The target is the sulfurtransferase complex subunit TusB from Motiliproteus.

Target sequence: MVLHTVNSSPTQSRCLEDCLQLIRPPAVLLLIEDGVYGATTAHQALLDQLPDEISCTVLQPDVDARGLRPLLSERFDLVDDNGFVELTMKCDRVQSWY

Starting binder sequence: SSFLAEFKATVLRVLLRRFAAGQVSDSNIKEIIENIMELYERGDEEIRRKAKSIYDRYRRGEISVEEFFRELEAI

A model of the two together, with the target as the first chain:
Amino acid sequence: MVLHTVNSSPTQSRCLEDCLQLIRPPAVLLLIEDGVYGATTAHQALLDQLPDEISCTVLQPDVDARGLRPLLSERFDLVDDNGFVELTMKCDRVQSWY
Amino acid sequence: SSFLAEFKATVLRVLLRRFAAGQVSDSNIKEIIENIMELYERGDEEIRRKAKSIYDRYRRGEISVEEFFRELEAI
């Protein structure tokens, strides 16, 4: 299982868009730092490209620091810092998009 | 890139920034450290030996939690 991380917003780079074109199950998507903006409903057209089999997660401290909770797409589950470590433990590989 | 290299570039970098800002909860830190030690067991023998030495020094109170993460990042 591959963990894909994205740390820039869809307005800063093409990283999320590129990730969505290449991500294949079994995989988990985790948005961190400014990448958490990609979990908002403002970017739903990009999120609609995601295969249903892909688990979508977003790092809670980064969401909270930006005040984004009321804007999050229902597609994403929040994870905390220990959850970040645990996701990494479950995966065989990490692919970082930055 | 290698698994530990990506772990350091993402997870450890994020945690070190939160520690510097005083934003890591003490109630979760023990569990986080134990899980990180389990991740370092994926390293080769030299990596595992270095990580164990760092962990032992932290457990003996010789280095802080922040120093622990910085030393792990460096190996």

All structures and binding outcomes here are computed predictions, untested by experiment.

## Variant 1

Q: In the binder's first helix, Phe3 packs against target Thr88 and Asp92 through Val94, and Val11 against Phe84. In its second, Arg42 hydrogen-bonds to the backbone of target Met89 and Cys91. What follows from swapping Phe3 to Tyr, Val11 to Phe and Arg42 to Tyr?

A: Predicted affinity is far lower than for the parent, the best design so far. No reliable complex emerges. Crowding or lost hydrogen bonds could be responsible.

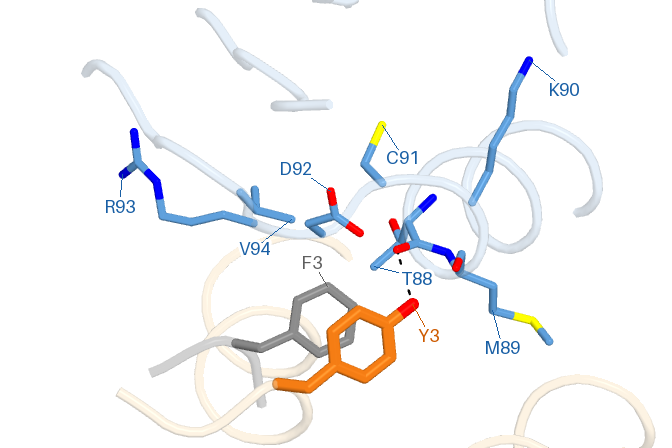
Phe3 to Tyr near Thr88 and Asp92 through Val94, with the old side chain gray, the new one orange and target residues blue. Only one of the repeated predictions is pictured each time, with dashes for its possible hydrogen bonds; the discussion ignores those that don't recur across predictions.

## Variant 2

Q: Binder Arg18 forms salt bridges with target Asp62 and Asp81. What about Arg18 to Asn, with Val11 to His and Arg42 to His?

A: The variant ranks far worse, and its placement is uncertain. Short, neutral Asn cannot form those bridges, though either histidine may also be costly.

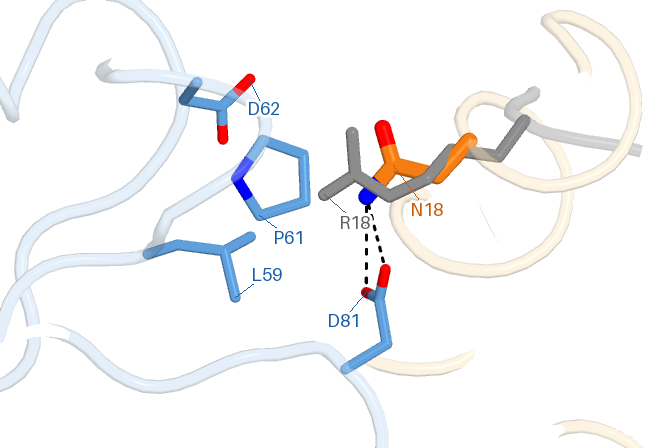
Arg18 to Asn near target Pro61, Asp62 and Asp81.

## Variant 3

Q: Binder Val14 rests on target Phe84, and Asn35 hydrogen-bonds to target Asn82. How do Val14 to Ala and Asn35 to Asp fare?

A: They are expected to hurt. Ala14 only grazes Phe84, while Asp35 loses the hydrogen bond and sits near target Glu86. Thinner packing and repulsion between acids are both plausible causes.

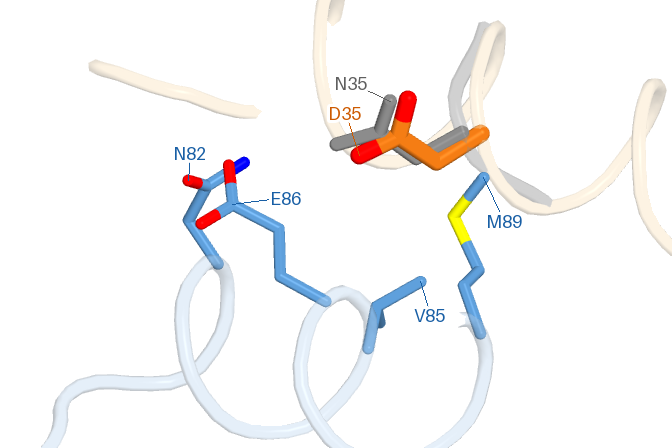
Asn35 to Asp near target Asn82, Val85, Glu86 and Met89.

## Variant 4

Q: Binder Arg13 and Arg17 both pair with target Glu33. What happens with Arg13 to Tyr and Arg17 to Glu?

A: Predicted affinity drops sharply, and the binder finds no dependable position. Glu33 would lose its positive partners and face another acid, a likely mismatch.

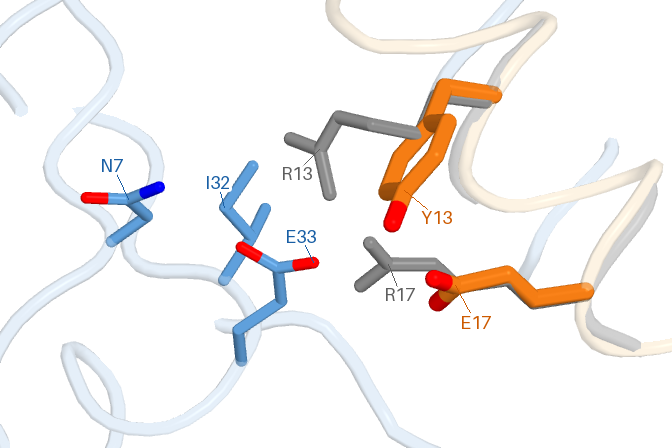
Arg13 to Tyr and Arg17 to Glu near target Ile32 and Glu33.

## Variant 5

Q: Val24, in a binder loop, has no lasting target contact, while Leu39 in the second helix lies against target Thr88 and Met89. What do Val24 to Ile and Leu39 to Val do?

A: This variant ranks better and becomes the parent, carrying both swaps forward. Ile24 brushes target Asp81, and Val39 keeps Met89. Binder Phe7 now meets target Thr88, and Asn35 meets Val85, so the smaller side chain at 39 may let the helices settle closer.

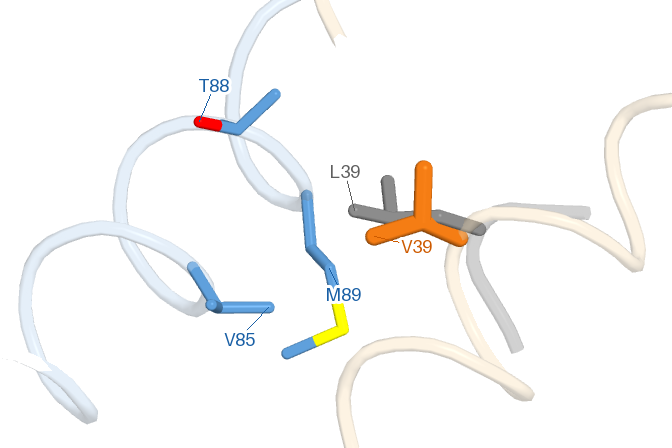
Leu39 to Val near target Val85, Thr88 and Met89.

## Variant 6

Q: Binder Leu15 packs against target Asp81, and Glu31 hydrogen-bonds to target Asn82. Where do Leu15 to Ala and Glu31 to Pro lead?

A: They lead to much lower predicted affinity. Ala15 loses touch with the target, and Pro31 hardly reaches Asn82. Proline also lacks a backbone NH and may disturb the second helix.

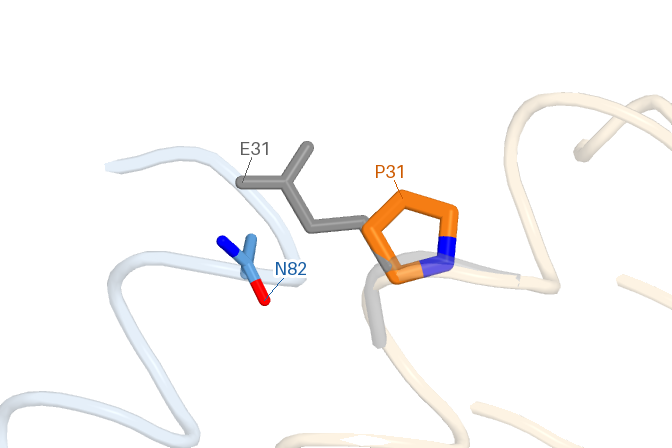
Glu31 to Pro beside target Asn82.

## Variant 7

Q: Binder Val14 now touches target Glu33 and Phe84, whereas Asn28 and Glu73 make no steady contact. How does the design respond to Val14 to Phe, Asn28 to Gln and Glu73 to Leu?

A: Predicted affinity is higher, and all three swaps enter the new parent. Phe14 spans target Ile32, Glu33, Leu59 and Phe84, while Gln28 and Leu73 stay out of contact. Binder Glu6 gains a salt bridge to target Arg93, though Arg13 loses its bridge. The ring filling a largely hydrophobic patch is a likely explanation, but it is not tested alone.

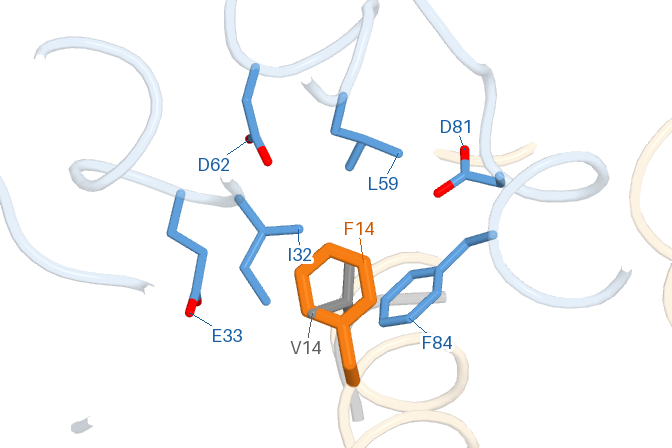
Val14 to Phe among target Ile32, Glu33, Leu59 and Phe84.

## Variant 8

Q: Binder Leu15 and Ile24 lean on target Asp81, and Asn35 bonds to target Asn82. What comes of Leu15 to Glu, Ile24 to Met and Asn35 to Gln?

A: The swaps are expected to hurt greatly, and no convincing complex forms. Glu15 would put negative charge beside Asp81, and the longer Gln35 may misplace its amide.

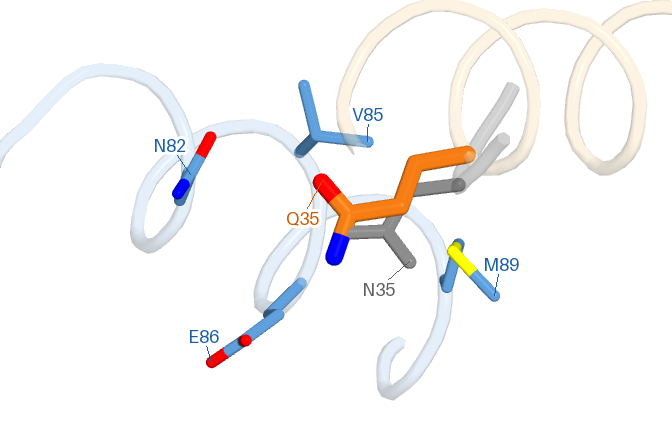
Asn35 to Gln near target Asn82, Val85 and Met89.

## Variant 9

Q: Binder Phe7 contacts target Thr88, Phe14 covers the patch around Leu59, and Arg17 pairs with Glu33. What about Phe7 to Gln, Phe14 to Met and Arg17 to Met?

A: The result ranks far worse. The binder shifts, Gln7 meets target Val94, Met14 keeps only Phe84, and Met17 loses contact. Removing two rings and a charge probably leaves too little to anchor the first helix.

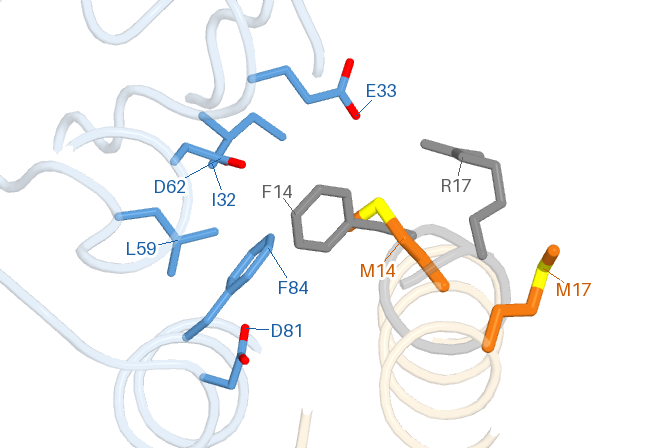
Phe14 to Met and Arg17 to Met near target Glu33, Leu59 and Phe84.

## Variant 10

Q: Binder Phe14 reaches from target Ile32 to Phe84, and Glu31 bonds to Asn82. How do Phe14 to Leu and Glu31 to Asp compare?

A: Predicted affinity is lower. Leu14 holds target Ile32, Glu33 and Leu59 but misses Phe84, and Asp31 only skims Asn82. Each swap preserves the general chemistry but seems to sacrifice reach.

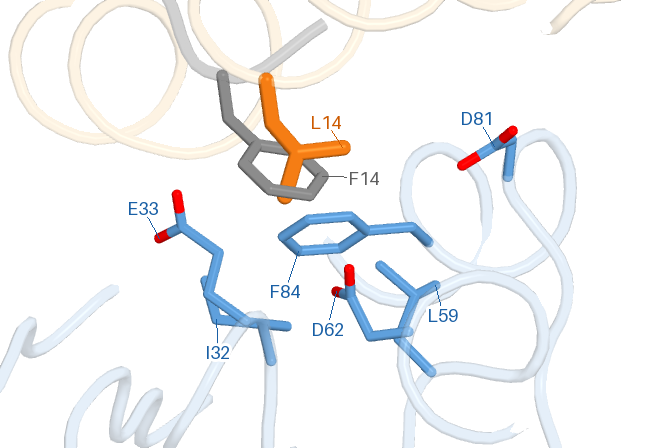
Phe14 to Leu among target Ile32, Leu59 and Phe84.

## Variant 11

Q: Binder Glu6 pairs with target Arg93 and hydrogen-bonds to the Val94 backbone. Val11 touches target Phe84, and Leu15 touches Asp81. What is the effect of Glu6 to Tyr, Val11 to Thr and Leu15 to Trp?

A: This combination ranks far worse, without a trustworthy binding position. The lost charge, a hydroxyl beside Phe84 and tryptophan's bulk could each contribute.

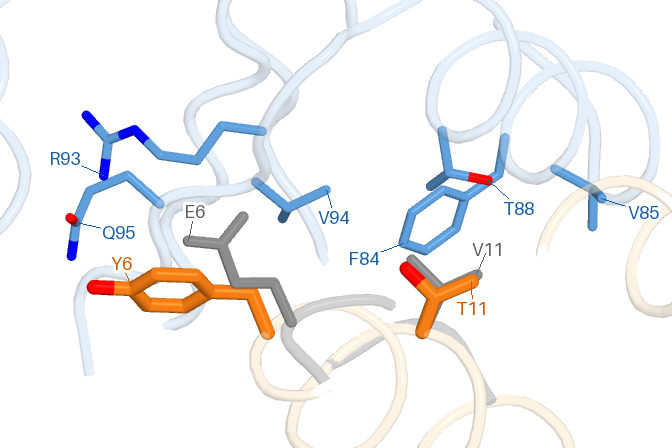
Glu6 to Tyr and Val11 to Thr near target Phe84, Arg93 and Val94.

## Variant 12

Q: Starting from those same contacts with target Arg93, Val94 and Asp81, what do binder Glu6 to Phe and Leu15 to Val bring?

A: They bring a steep fall in predicted affinity. Phe6 lies against target Leu3, Thr5 and Val94 but cannot make glutamate's polar bonds, and Val15 loses contact. The added packing apparently fails to cover these losses.

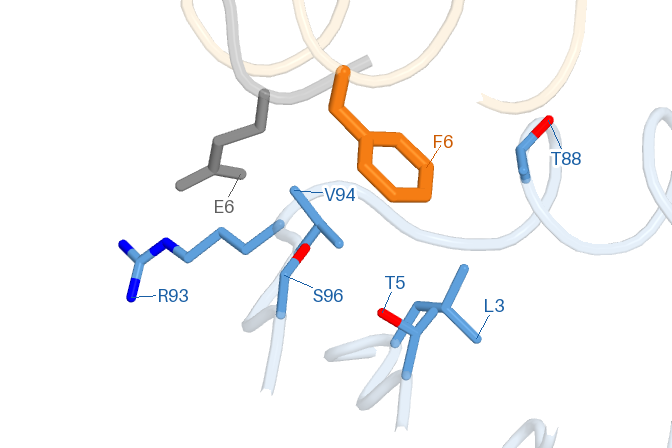
Glu6 to Phe near target Leu3, Thr5, Arg93 and Val94.

## Variant 13

Q: Binder Phe14 sits on the hydrophobic patch, Asn35 bonds to target Asn82, and Tyr58 in the third helix has no stable target contact. What about Phe14 to Ile, Asn35 to Leu and Tyr58 to Leu?

A: The variant ranks worse. Ile14 misses target Leu59, Leu35 touches Asn82 without a hydrogen bond, and Leu58 stays out of contact. Binder Glu6 also loses its salt bridge. Incomplete filling and lost polar bonds may share the blame.

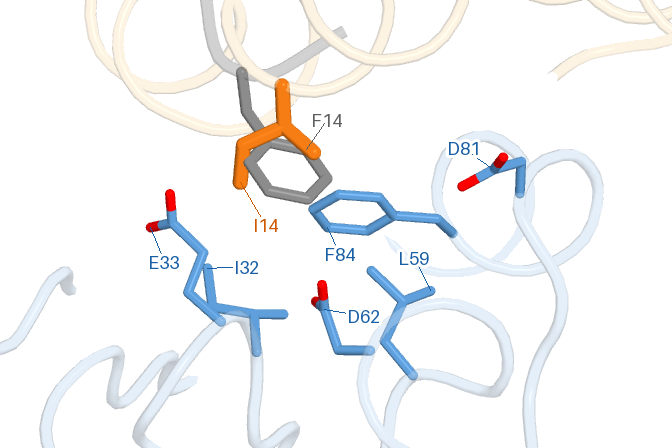
Phe14 to Ile among target Ile32, Leu59 and Phe84.

## Variant 14

Q: Binder Glu6 engages target Arg93 and Val94, and Glu38 lies on target Met89. How do Glu6 to Met and Glu38 to Gln turn out?

A: The pair is expected to hurt. Met6 retains the packing but neither polar bond, and Gln38 scarcely touches Met89. This suggests that position 6 benefits from charge as well as shape.

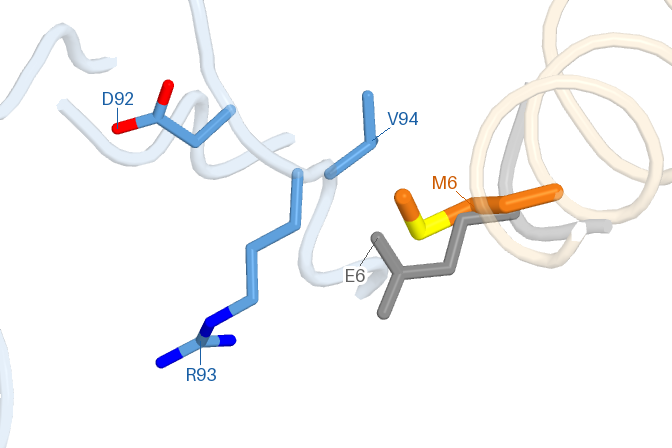
Glu6 to Met beside target Arg93 and Val94.

## Variant 15

Q: One helical turn from binder Glu6, Thr10 touches target Val94 and hydrogen-bonds to Ser96. Another turn along, Phe14 covers its patch. What follows from Glu6 to Val, Thr10 to Met and Phe14 to Met?

A: Predicted affinity is much lower. Val6 keeps only target Val94, and Met14 only Phe84. Met10 reaches target Thr5 and Phe84 but gives up the Ser96 bond, and binder Arg17 loses its bridge. Hydrophobic bulk seems a poor substitute for these specific pairings.

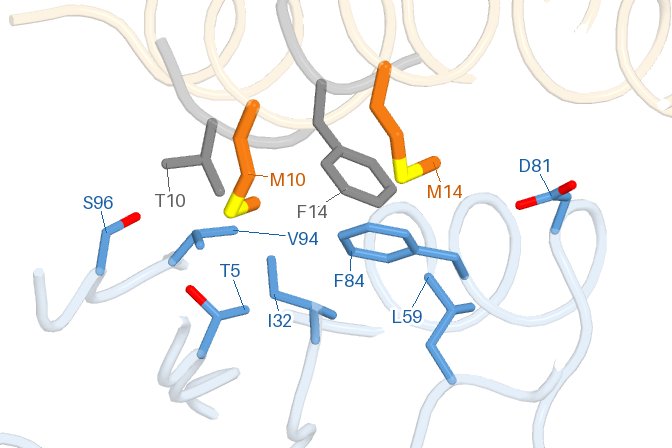
Phe14 to Met and Thr10 to Met near target Thr5, Phe84, Val94 and Ser96.

## Variant 16

Q: Binder Val11 rests on target Phe84, and Ile32 against Asp81 and Asn82. What happens with Val11 to Asn and Ile32 to Lys?

A: The design ranks far worse, and its docking is unresolved. Although lysine might seem to suit Asp81, both swaps put polar groups where hydrophobic side chains pack, which may be costly.

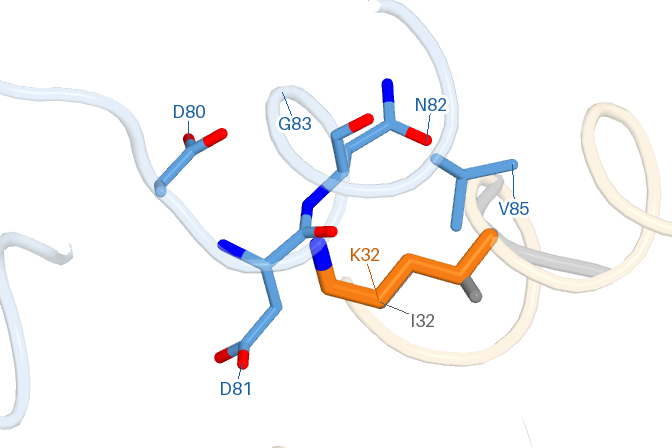
Ile32 to Lys near target Asp81, Asn82 and Val85, with the variant overlaid on the parent's pose.

## Variant 17

Q: Binder Arg17 pairs with target Glu33, and Ile36 lightly touches target Val85. How do Arg17 to His and Ile36 to Met fare?

A: They are expected to hurt substantially. Met36 packs against Val85, but the shorter, mostly neutral His17 makes no lasting contact. The missing salt bridge is the likelier cause, as every variant replacing Arg17 so far ranks far worse.

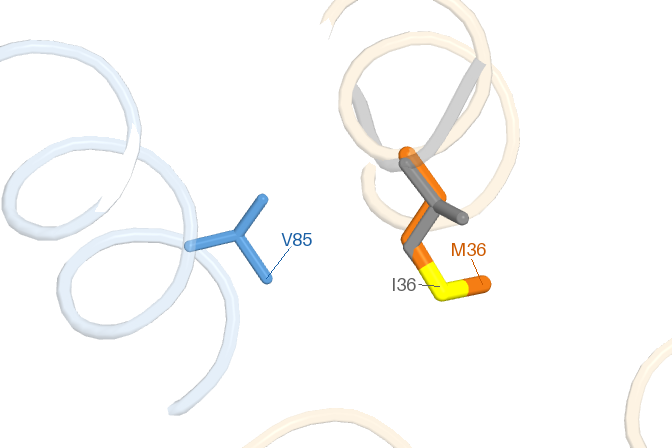
Ile36 to Met beside target Val85.

## Variant 18

Q: Binder Glu6, Arg17 and Glu31 make polar bonds to target Arg93, Glu33 and Asn82, respectively. What about Glu6 to His, Arg17 to Met and Glu31 to Asn?

A: Predicted affinity falls a long way. His6 grazes target Val94, Asn31 grazes Asn82, and Met17 has no steady partner. Losing polar links on both helices probably adds up.

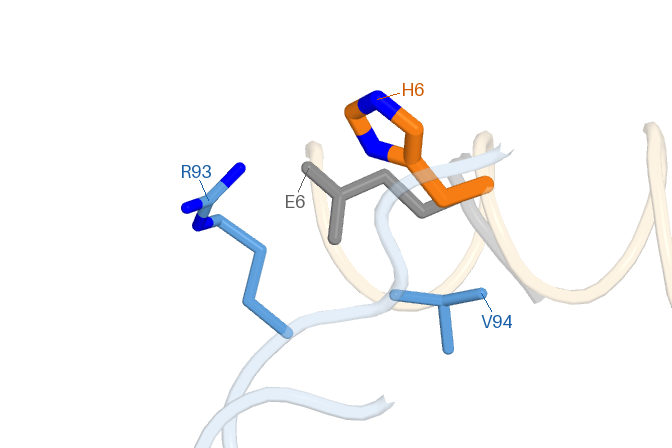
Glu6 to His beside target Arg93 and Val94.

## Variant 19

Q: Neither Ser2 in the binder's first helix nor Met37 in its second touches the target consistently. What do Ser2 to Arg and Met37 to Ala do?

A: The variant ranks better, and both swaps are kept. Arg2 lies against target Arg93 despite their like charges, and Ala37 makes no contact. Binder Ile36 and Val39 pack more firmly on target Val85 and Met89. That may help, but the contacts do not clearly explain the gain.

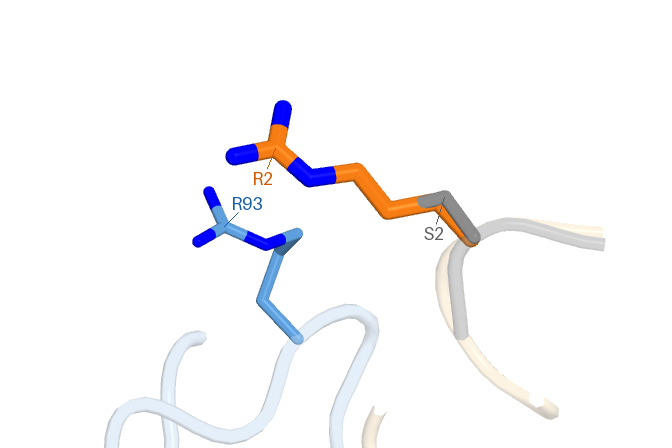
Ser2 to Arg beside target Arg93.

## The resulting design

Variant 19 is the best overall, with a confidently modelled interface and far higher predicted affinity than the start. It combines the swaps from variants 5, 7 and 19.

Final binder sequence: SRFLAEFKATVLRFLLRRFAAGQISDSQIKEIIENIAEVYERGDEEIRRKAKSIYDRYRRGEISVEEFFRELLAI

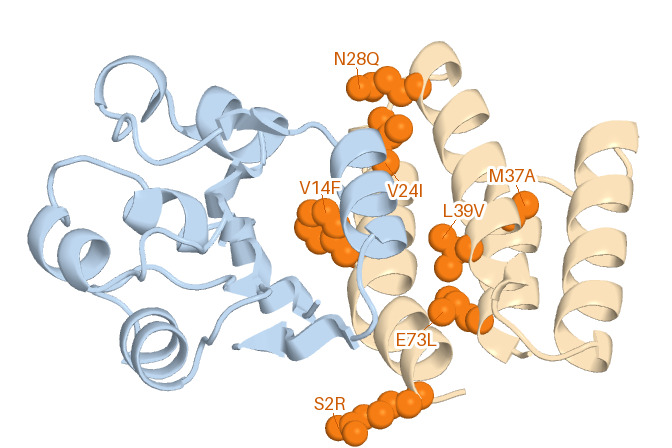
The final complex, with the target pale blue, the binder pale orange and side chains that differ from the start as orange spheres.

## What the target favors

The predictions favor hydrophobic packing bordered by matched polar groups, though swaps made together leave individual contributions uncertain.

On the binder's first helix, Phe14 covers target Ile32, Leu59 and Phe84 more fully than the alternatives tried. Phe3 and Phe7 suit target Thr88, compact Val11 suits Phe84, and Leu15 fits against Asp81. The favored charges are an acid at binder position 6 for target Arg93, and arginines at 17 and 18 for target Glu33 and Asp81. Binder Thr10 offers a hydroxyl to target Ser96.

On the second helix, the models favor Glu31 and Asn35 bonding to target Asn82, and Arg42 reaching the backbone of target Met89 and Cys91. Modest hydrophobic side chains at binder positions 32, 36 and 39 pack along the target from Asp81 to Met89.

The predictions argue against shrinking binder Phe14, replacing Leu15, making Val11 polar or bulky, adding acids beside target Glu33, Asp81 or Glu86, and trading the salt bridges of binder Glu6 or Arg17 for hydrophobic bulk.